Biochemist: The target is ribonuclease VapC from Thermoprotei, with the sequence MTSYTEKVVIDTSYFVAYLNKRDRHHAEALKLSKVLENYHPYITDHILDELVTYFSYRVDRRHAASVAEAILKKIDEGGLDIVLADREILTQALTYLKKYDRDLSFTDCITLATMDQLATSHILTFDSDFDNVTLLKTRKRVVNIRWLY

The starting minibinder is SRENRLTRALFELHMEKLRRRGIELTIKQKEAMLDEIADVVELADPGTPDSEIYRLAEKVYDKFTQ

Predicted complex (target, then binder):
């Protein structure tokens, strides 16, 4: 299979910034939405879970469902892919959890394990927790594409 | 962490210097430069002053201006 487009994993903080005009990263998130056109973007199912939880508490359940539906629609249209955390991903995430126990949430560890499975070192996030992480399978440092543009 | 902040600061400084000179790196070159800066910061002996780390990072900058 030929890869024409670099893969990037997107975390919750990007979507929160993009969707909330009052977020301190909102303007940057809008700029980065154009940058994402150059990538093959992925989320994990745990990111979707976090987004629904976040908006349920910050706005209401109807708005949170609307956000999830928009994301599912983008997936249906081929503009975003979702990776479901299977046993292999969960097992690898536990390896990251043991290595970086206080700096990374389990959702972050699932993100790293998903990056291993996708063979990508690229992430889009406004969270600094990924700044000093080396992927266990490729031995490449995680690169936050935010810093390349 | 201090290492993370220093690496990012050095990378941003290098990118600004390149921008002022009109030198545009490809994405792959930017990734390589960031990785080399991270190496300089990570491999420095404990207690190395930030000023000495900045000086070592200038060699990385010079490499990417060729």
């Amino acid at each position: 299979m030929t890869s024409y487009t670099e893969k990037v994993v997107i975390d919750t903080s990007y979507f929160v910034a993009y969707l909330n005009k009052r977020d301190r990263h909102h303007a940057e998130a809008l700029k980065l939405s154009k940058v994402l056109e150059n990538y093959h973007p992925y989320i994990t199912d745990h990111i979707l879970d976090e987004l629904v939880t976040y908006f349920s508490y910050r706005v209401d359940r109807r708005h949170a469902a609307s956000v999830a539906e928009a994301i599912l629609k983008k997936i249906d249209e081929g503009g975003l892919d979702i990776v479901l955390a299977d046993r292999e991903i969960l097992t690898q995430a536990l390896t990251y959890l043991k290595k970086y126990d206080r700096d990374l949430s389990f959702t972050d560890c699932i993100t790293l394990a998903t990056m291993d499975q996708l063979a990508t070192s690229h992430i889009l996030t406004f969270d600094s927790d990924f700044d000093n992480v080396t992927l266990l399978k490729t031995r490449k440092r995680v690169v936050n594409i935010r810093w390349l543009y | 962490s201090r290492e993370n902040r220093l690496t990012r600061a050095l990378f941003e400084l290098h990118m600004e210097k390149l921008r002022r000179r009109g030198i545009e790196l490809t994405i792959k070159q930017k990734e390589a430069m960031l990785d080399e800066i991270a190496d300089v910061v990570e491999l420095a002996d404990p207690g190395t002053p930030d000023s000495e780390i900045y000086r070592l990072a200038e060699k990385v900058y010079d490499k990417f201006t060729q």

Structural biologist: All structures and binding effects here are computed estimates that only experiments could confirm.

Biochemist: In which direction does Ile27Phe push binding?

Structural biologist: Downward, the prediction says. Ile27, in the binder's second helix, rests against the target's Leu148 and Tyr149. With phenylalanine, no reliable binding pose emerges, perhaps because the ring fits that spot poorly. The starting design remains the reference.

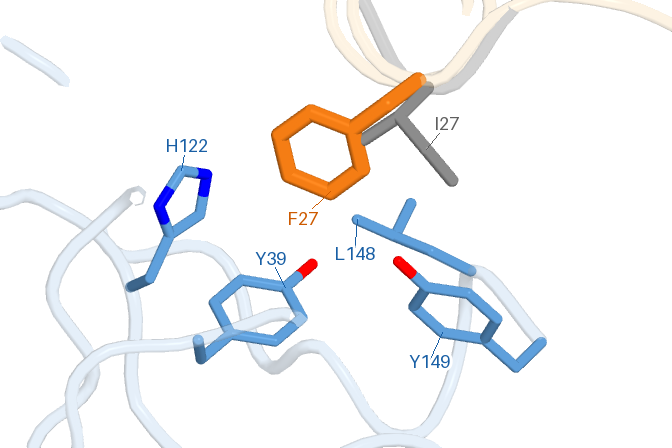
Ile27Phe overlaid on the earlier pose near target Leu148 and Tyr149, with the old side chain gray, the new one orange and target residues blue. Each close-up shows one of several predicted models, with close polar atoms joined by dashes; the text goes by what most predictions agree on, which may be fewer bonds.

Biochemist: How does Met15Asn stack up against the reference?

Structural biologist: Roughly level in predicted binding, so it isn't kept. Neither side chain makes lasting contact with the target from this position in the first helix.

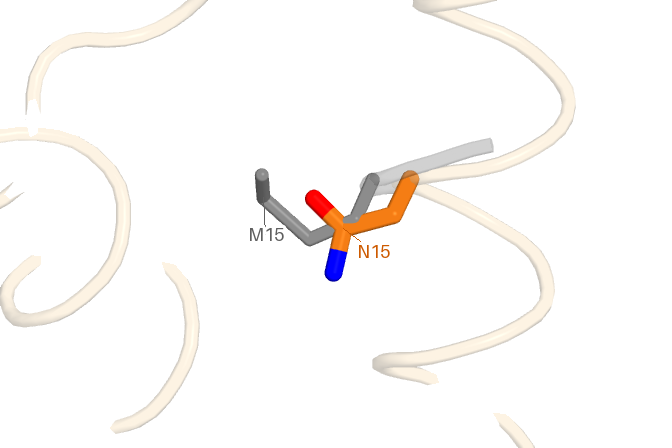
Met15Asn, with no target residue close enough to draw.

Biochemist: Do Asn4Trp, Glu31Tyr and Ala38Tyr together weaken or strengthen the grip?

Structural biologist: They weaken it in the model. In the reference, Asn4 touches the target's Asp131 and Asn132, Glu31 hydrogen-bonds to its His122, and Ala38 lies against its Arg141. The variant has no dependable pose. The aromatic rings may crowd the interface, but I can't single one out.

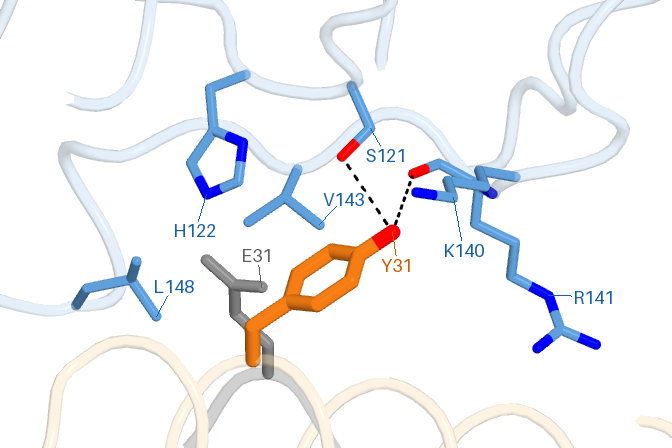
Glu31Tyr near target His122, Val143 and Leu148.

Biochemist: Which way do Asn4Arg and Phe11Met move binding?

Structural biologist: Sharply upward in the prediction, making this the new reference. Arg4 lies against the target's Asp129 and Asp131 and hydrogen-bonds to the Asp129 backbone. Met11 only grazes the target's Trp147, where phenylalanine sat firmly, while binder Thr7 gains a hydrogen bond to target Asn132. A long, positive side chain plausibly suits that acidic patch, though the two substitutions share the credit.

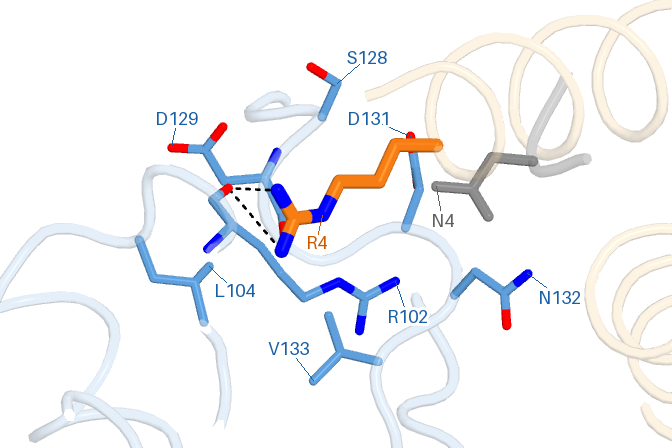
Asn4Arg beside target Asp129, Asp131 and Asn132.

Biochemist: How does Glu42Asp compare with that reference?

Structural biologist: It comes out ahead in predicted binding and becomes the reference. Aspartate keeps glutamate's salt bridge to the target's Arg141 and adds a hydrogen bond to its Asn132. The shorter side chain seems to place the same charge within reach of both.

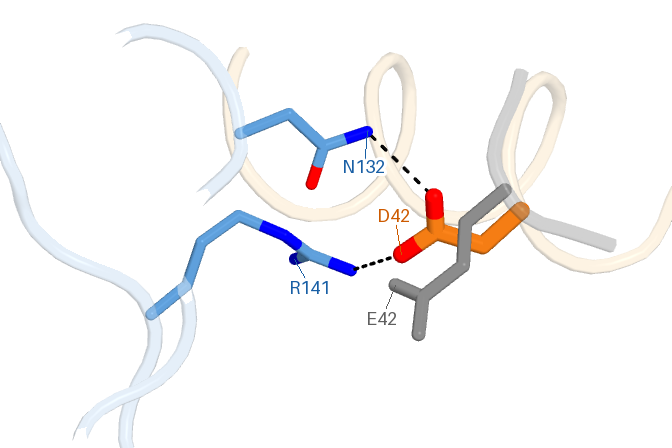
Glu42Asp with target Asn132 and Arg141.

Biochemist: Does Arg8Gln loosen or tighten the hold?

Structural biologist: It is predicted to loosen it. Arg8 touches the target's Ser128 and Trp147 and forms a salt bridge with Asp131, though it sits near the target's positive Arg146. Glutamine avoids that repulsion but trades the bridge for a hydrogen bond, and binder Arg4 loses contact with Asp131. Those losses may outweigh the relief, and Arg8 stays.

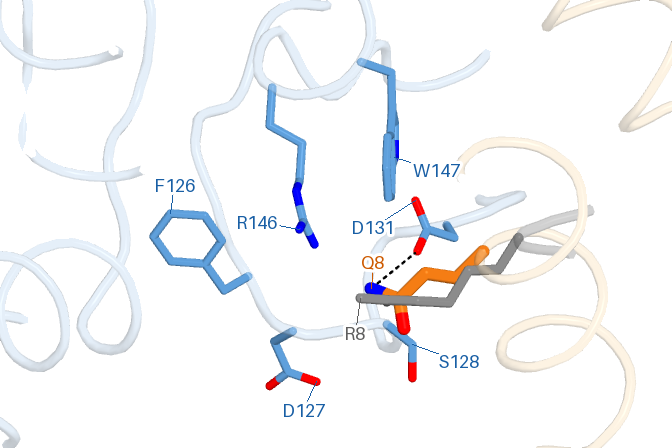
Arg8Gln among target Ser128, Asp131, Arg146 and Trp147.

Biochemist: Where does Thr26Ser push binding?

Structural biologist: Nowhere; predicted binding stays about the same, and the reference stands. Position 26 lies in the loop between the binder's helices, where neither residue steadily touches the target.

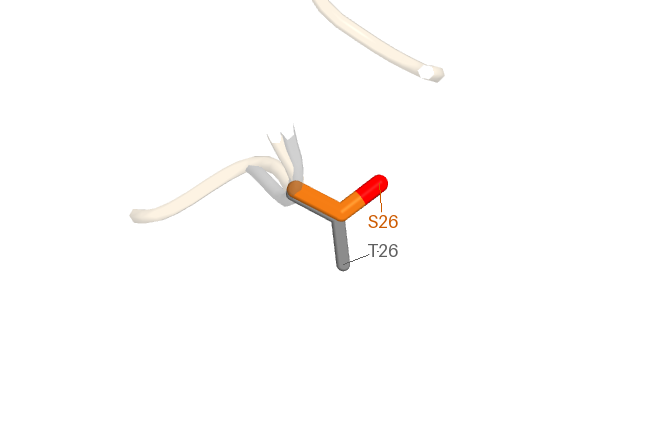
Thr26Ser, with no target residue near enough to show.

Biochemist: How does a design with Glu12Arg, Glu31Asp and Val41Ala stack up?

Structural biologist: Far behind in the model, with no trustworthy pose. In the reference, Glu12 touches the target's Trp147, Glu31 bonds to its His122 while lying against Val143 and Leu148, and Val41 brushes its Asn132. Aspartate may be too short to reach His122, but the other substitutions could also be responsible.

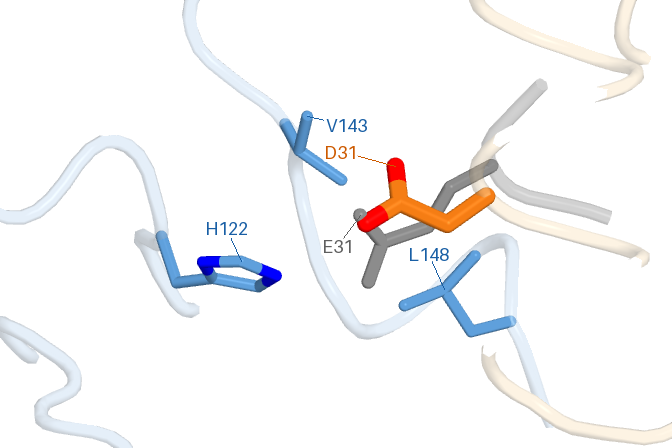
Glu31Asp near target His122, Val143 and Leu148.

Biochemist: Do Arg8Gln and Asp42Leu weaken or strengthen the grip?

Structural biologist: They greatly weaken the predicted grip. Gln8 retains only its contact with the target's Trp147. Leu42 can form neither the salt bridge to target Arg141 nor the hydrogen bond to Asn132, and hardly reaches either. The drop exceeds that for Arg8Gln alone, suggesting that Asp42's polar contacts matter.

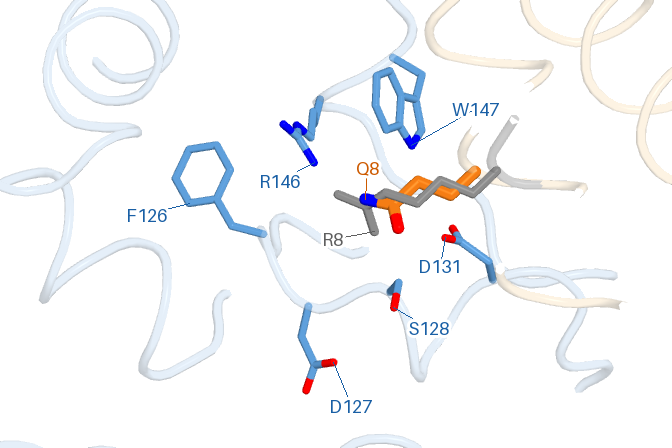
Arg8Gln near target Asp131 and Trp147.

Biochemist: In which direction do Ser1Thr, Glu3Ile and Arg8Gln take binding?

Structural biologist: Downward, by the prediction. Position 1 skims the target before and after, and Ile3 sits closer against its Asn132 than glutamate did. But Gln8 touches only target Trp147, and binder Asp42 loses its bonds to Asn132 and Arg141. The added packing apparently doesn't compensate.

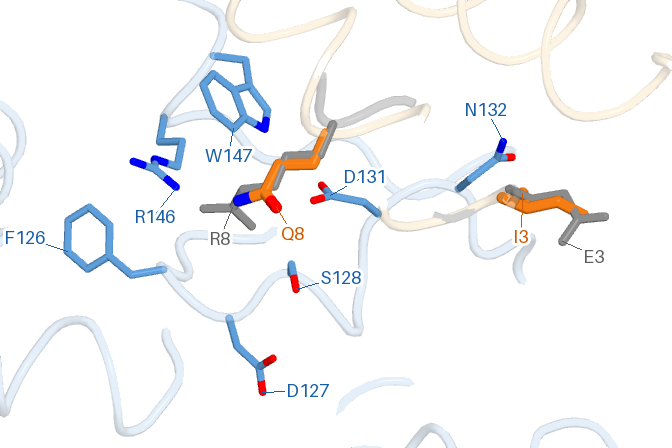
Arg8Gln and Glu3Ile near target Asp131, Asn132 and Trp147.

Biochemist: How does Arg4His fare against the reference?

Structural biologist: Far behind in computed binding. In the reference, Arg4 hydrogen-bonds to the backbone of the target's Asp129 and Asp131. Histidine touches the target's Asp103 and Asp129 but makes neither bond. Shorter and mostly uncharged, it probably lacks the reach and attraction this acidic patch favors.

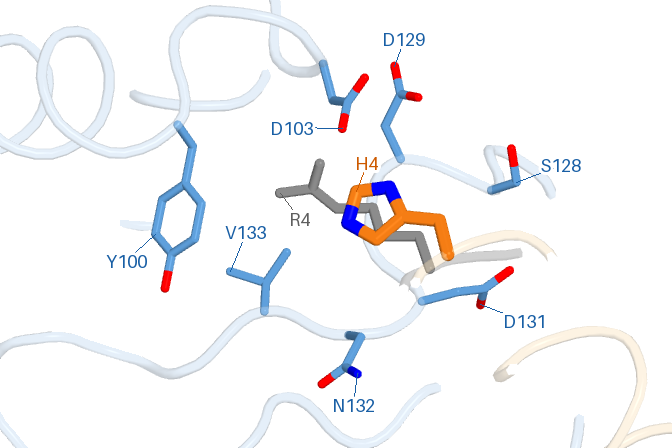
Arg4His near target Asp103, Asp129 and Asp131.

Biochemist: Do Arg8Gln, Leu34Val and Asp35Gln loosen or tighten the hold?

Structural biologist: They loosen it in the model. Gln8 again gives up the target's Asp131, and Gln35 replaces a salt bridge to its Arg141 with a hydrogen bond. Val34, like leucine, only grazes target Trp147 and Leu148. Since Arg8Gln alone also falls behind, the other substitutions' effects are unclear.

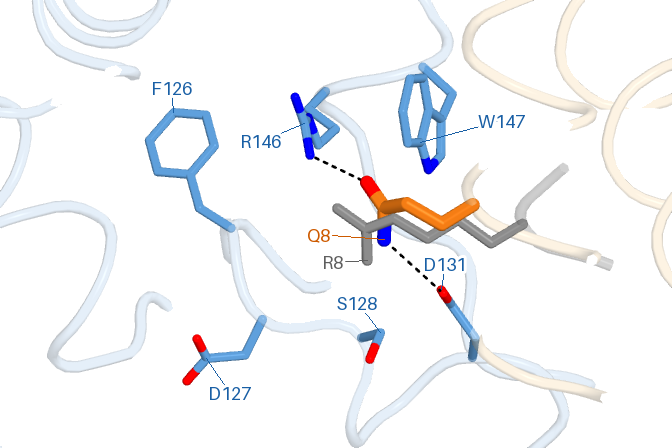
Arg8Gln with target Ser128, Asp131 and Trp147.

Biochemist: Which way do Arg8Gln, Glu12Ser and Asp42Leu push binding?

Structural biologist: Steeply downward in the prediction. Ser12 touches the target's Trp147 as glutamate did, but Gln8 loses target Asp131, and Leu42 lies against Asn132 without aspartate's hydrogen bond or its bridge to Arg141. The same pair falls far behind without Glu12Ser, so serine offers no evident rescue.

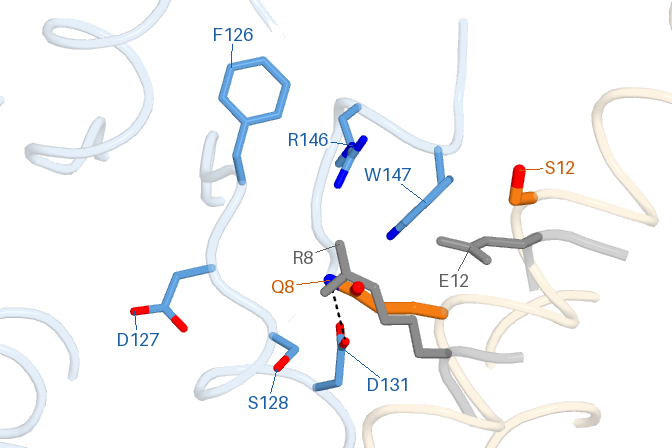
Arg8Gln and Glu12Ser near target Asp131 and Trp147.

Biochemist: How does a design with Arg8His, Glu12Ser and Met15Asn stack up?

Structural biologist: Ahead in predicted binding, and it becomes the reference. His8 keeps arginine's packing on the target's Ser128, Asp131 and Trp147, and hydrogen-bonds to Asp131 without putting a full positive charge near Arg146. Ser12 stays against Trp147, while binder Asn15 and Leu34 settle onto it. So the salt bridge is dispensable here. Yet Gln8 alone makes similar contacts and falls behind, so contacts don't fully explain the gain, and no single substitution can claim it.

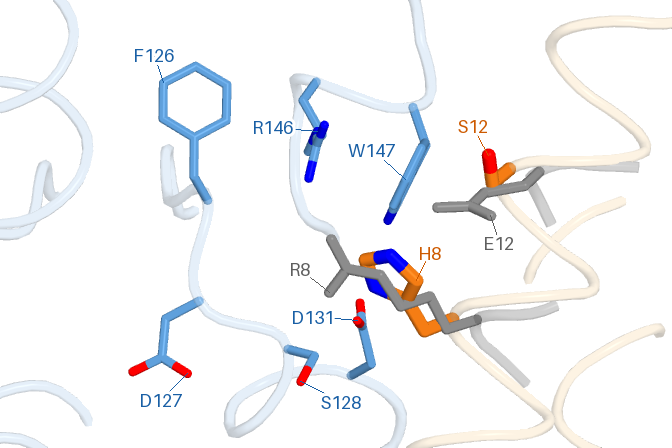
Arg8His and Glu12Ser near target Ser128, Asp131, Arg146 and Trp147.

Biochemist: Do Met11Gln, Arg19Ile and Ile27Val weaken or strengthen the grip?

Structural biologist: The model has them weakening it greatly. Gln11 still touches the target's Trp147, Val27 still meets its Leu148 and Tyr149, and Ile19 removes a positive charge near its Lys31. Those contacts don't explain the drop. However, binder Glu31 loses its hold on target His122 and Leu148, hinting that the second helix sits less well.

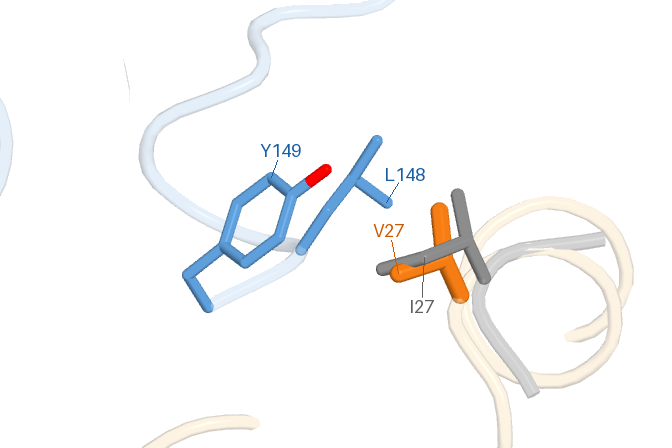
Ile27Val against target Leu148 and Tyr149.

Biochemist: In which direction do Thr7Arg, His8Tyr and Glu31Asp move binding?

Structural biologist: Far downward in the prediction, with no reliable pose. In the reference, Thr7, His8 and Glu31 hydrogen-bond to the target's Asn132, Asp131 and His122, respectively. Larger residues at 7 and 8 and a shorter one at 31 could disrupt those bonds, though their effects can't be separated.

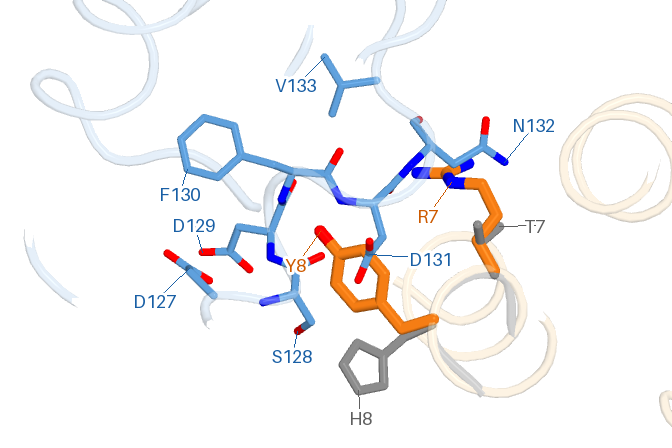
His8Tyr and Thr7Arg overlaid on the earlier pose near target Ser128, Asp131 and Asn132.

Biochemist: Which design is best overall?

Structural biologist: The one carrying Asn4Arg, Arg8His, Phe11Met, Glu12Ser, Met15Asn and Glu42Asp. It has a confidently modelled interface and is predicted to bind far better than the start. Its sequence is SRERRLTHALMSLHNEKLRRRGIELTIKQKEAMLDEIADVVDLADPGTPDSEIYRLAEKVYDKFTQ

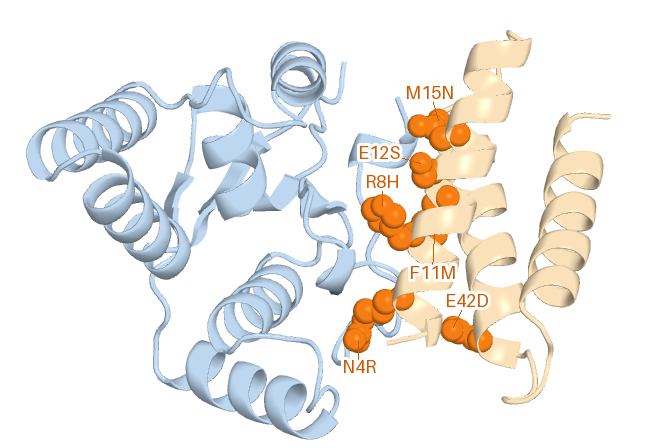
The final complex, with the target pale blue, the binder pale orange and side chains that differ from the start as orange spheres.

Biochemist: What does this target want from a binder?

Structural biologist: On the binder's first helix, the predictions favor a long, positive Arg4 against the target's Asp129 and Asp131, with Thr7 and His8 hydrogen-bonding to its Asn132 and Asp131. His8, Met11, Ser12 and Asn15 gather around the target's Trp147, joined by Leu34 from the second helix.

On that second helix, they favor acidic Asp35, Asp39 and Asp42 around the target's Arg141, with a small Ala38 alongside and the short Asp42 also bonding to Asn132. Binder Ile27 supplies hydrophobic packing on target Leu148 and Tyr149, Lys30 bonds to the Leu148 backbone, and Glu31 reaches His122.

The clearest things to avoid are histidine at 4, glutamine at 8 and phenylalanine at 27, each predicted to weaken binding on its own. Leucine at 42 also looks costly. Changing Glu31 or enlarging positions 7 and 38 looks risky too, though that evidence comes only from combined substitutions.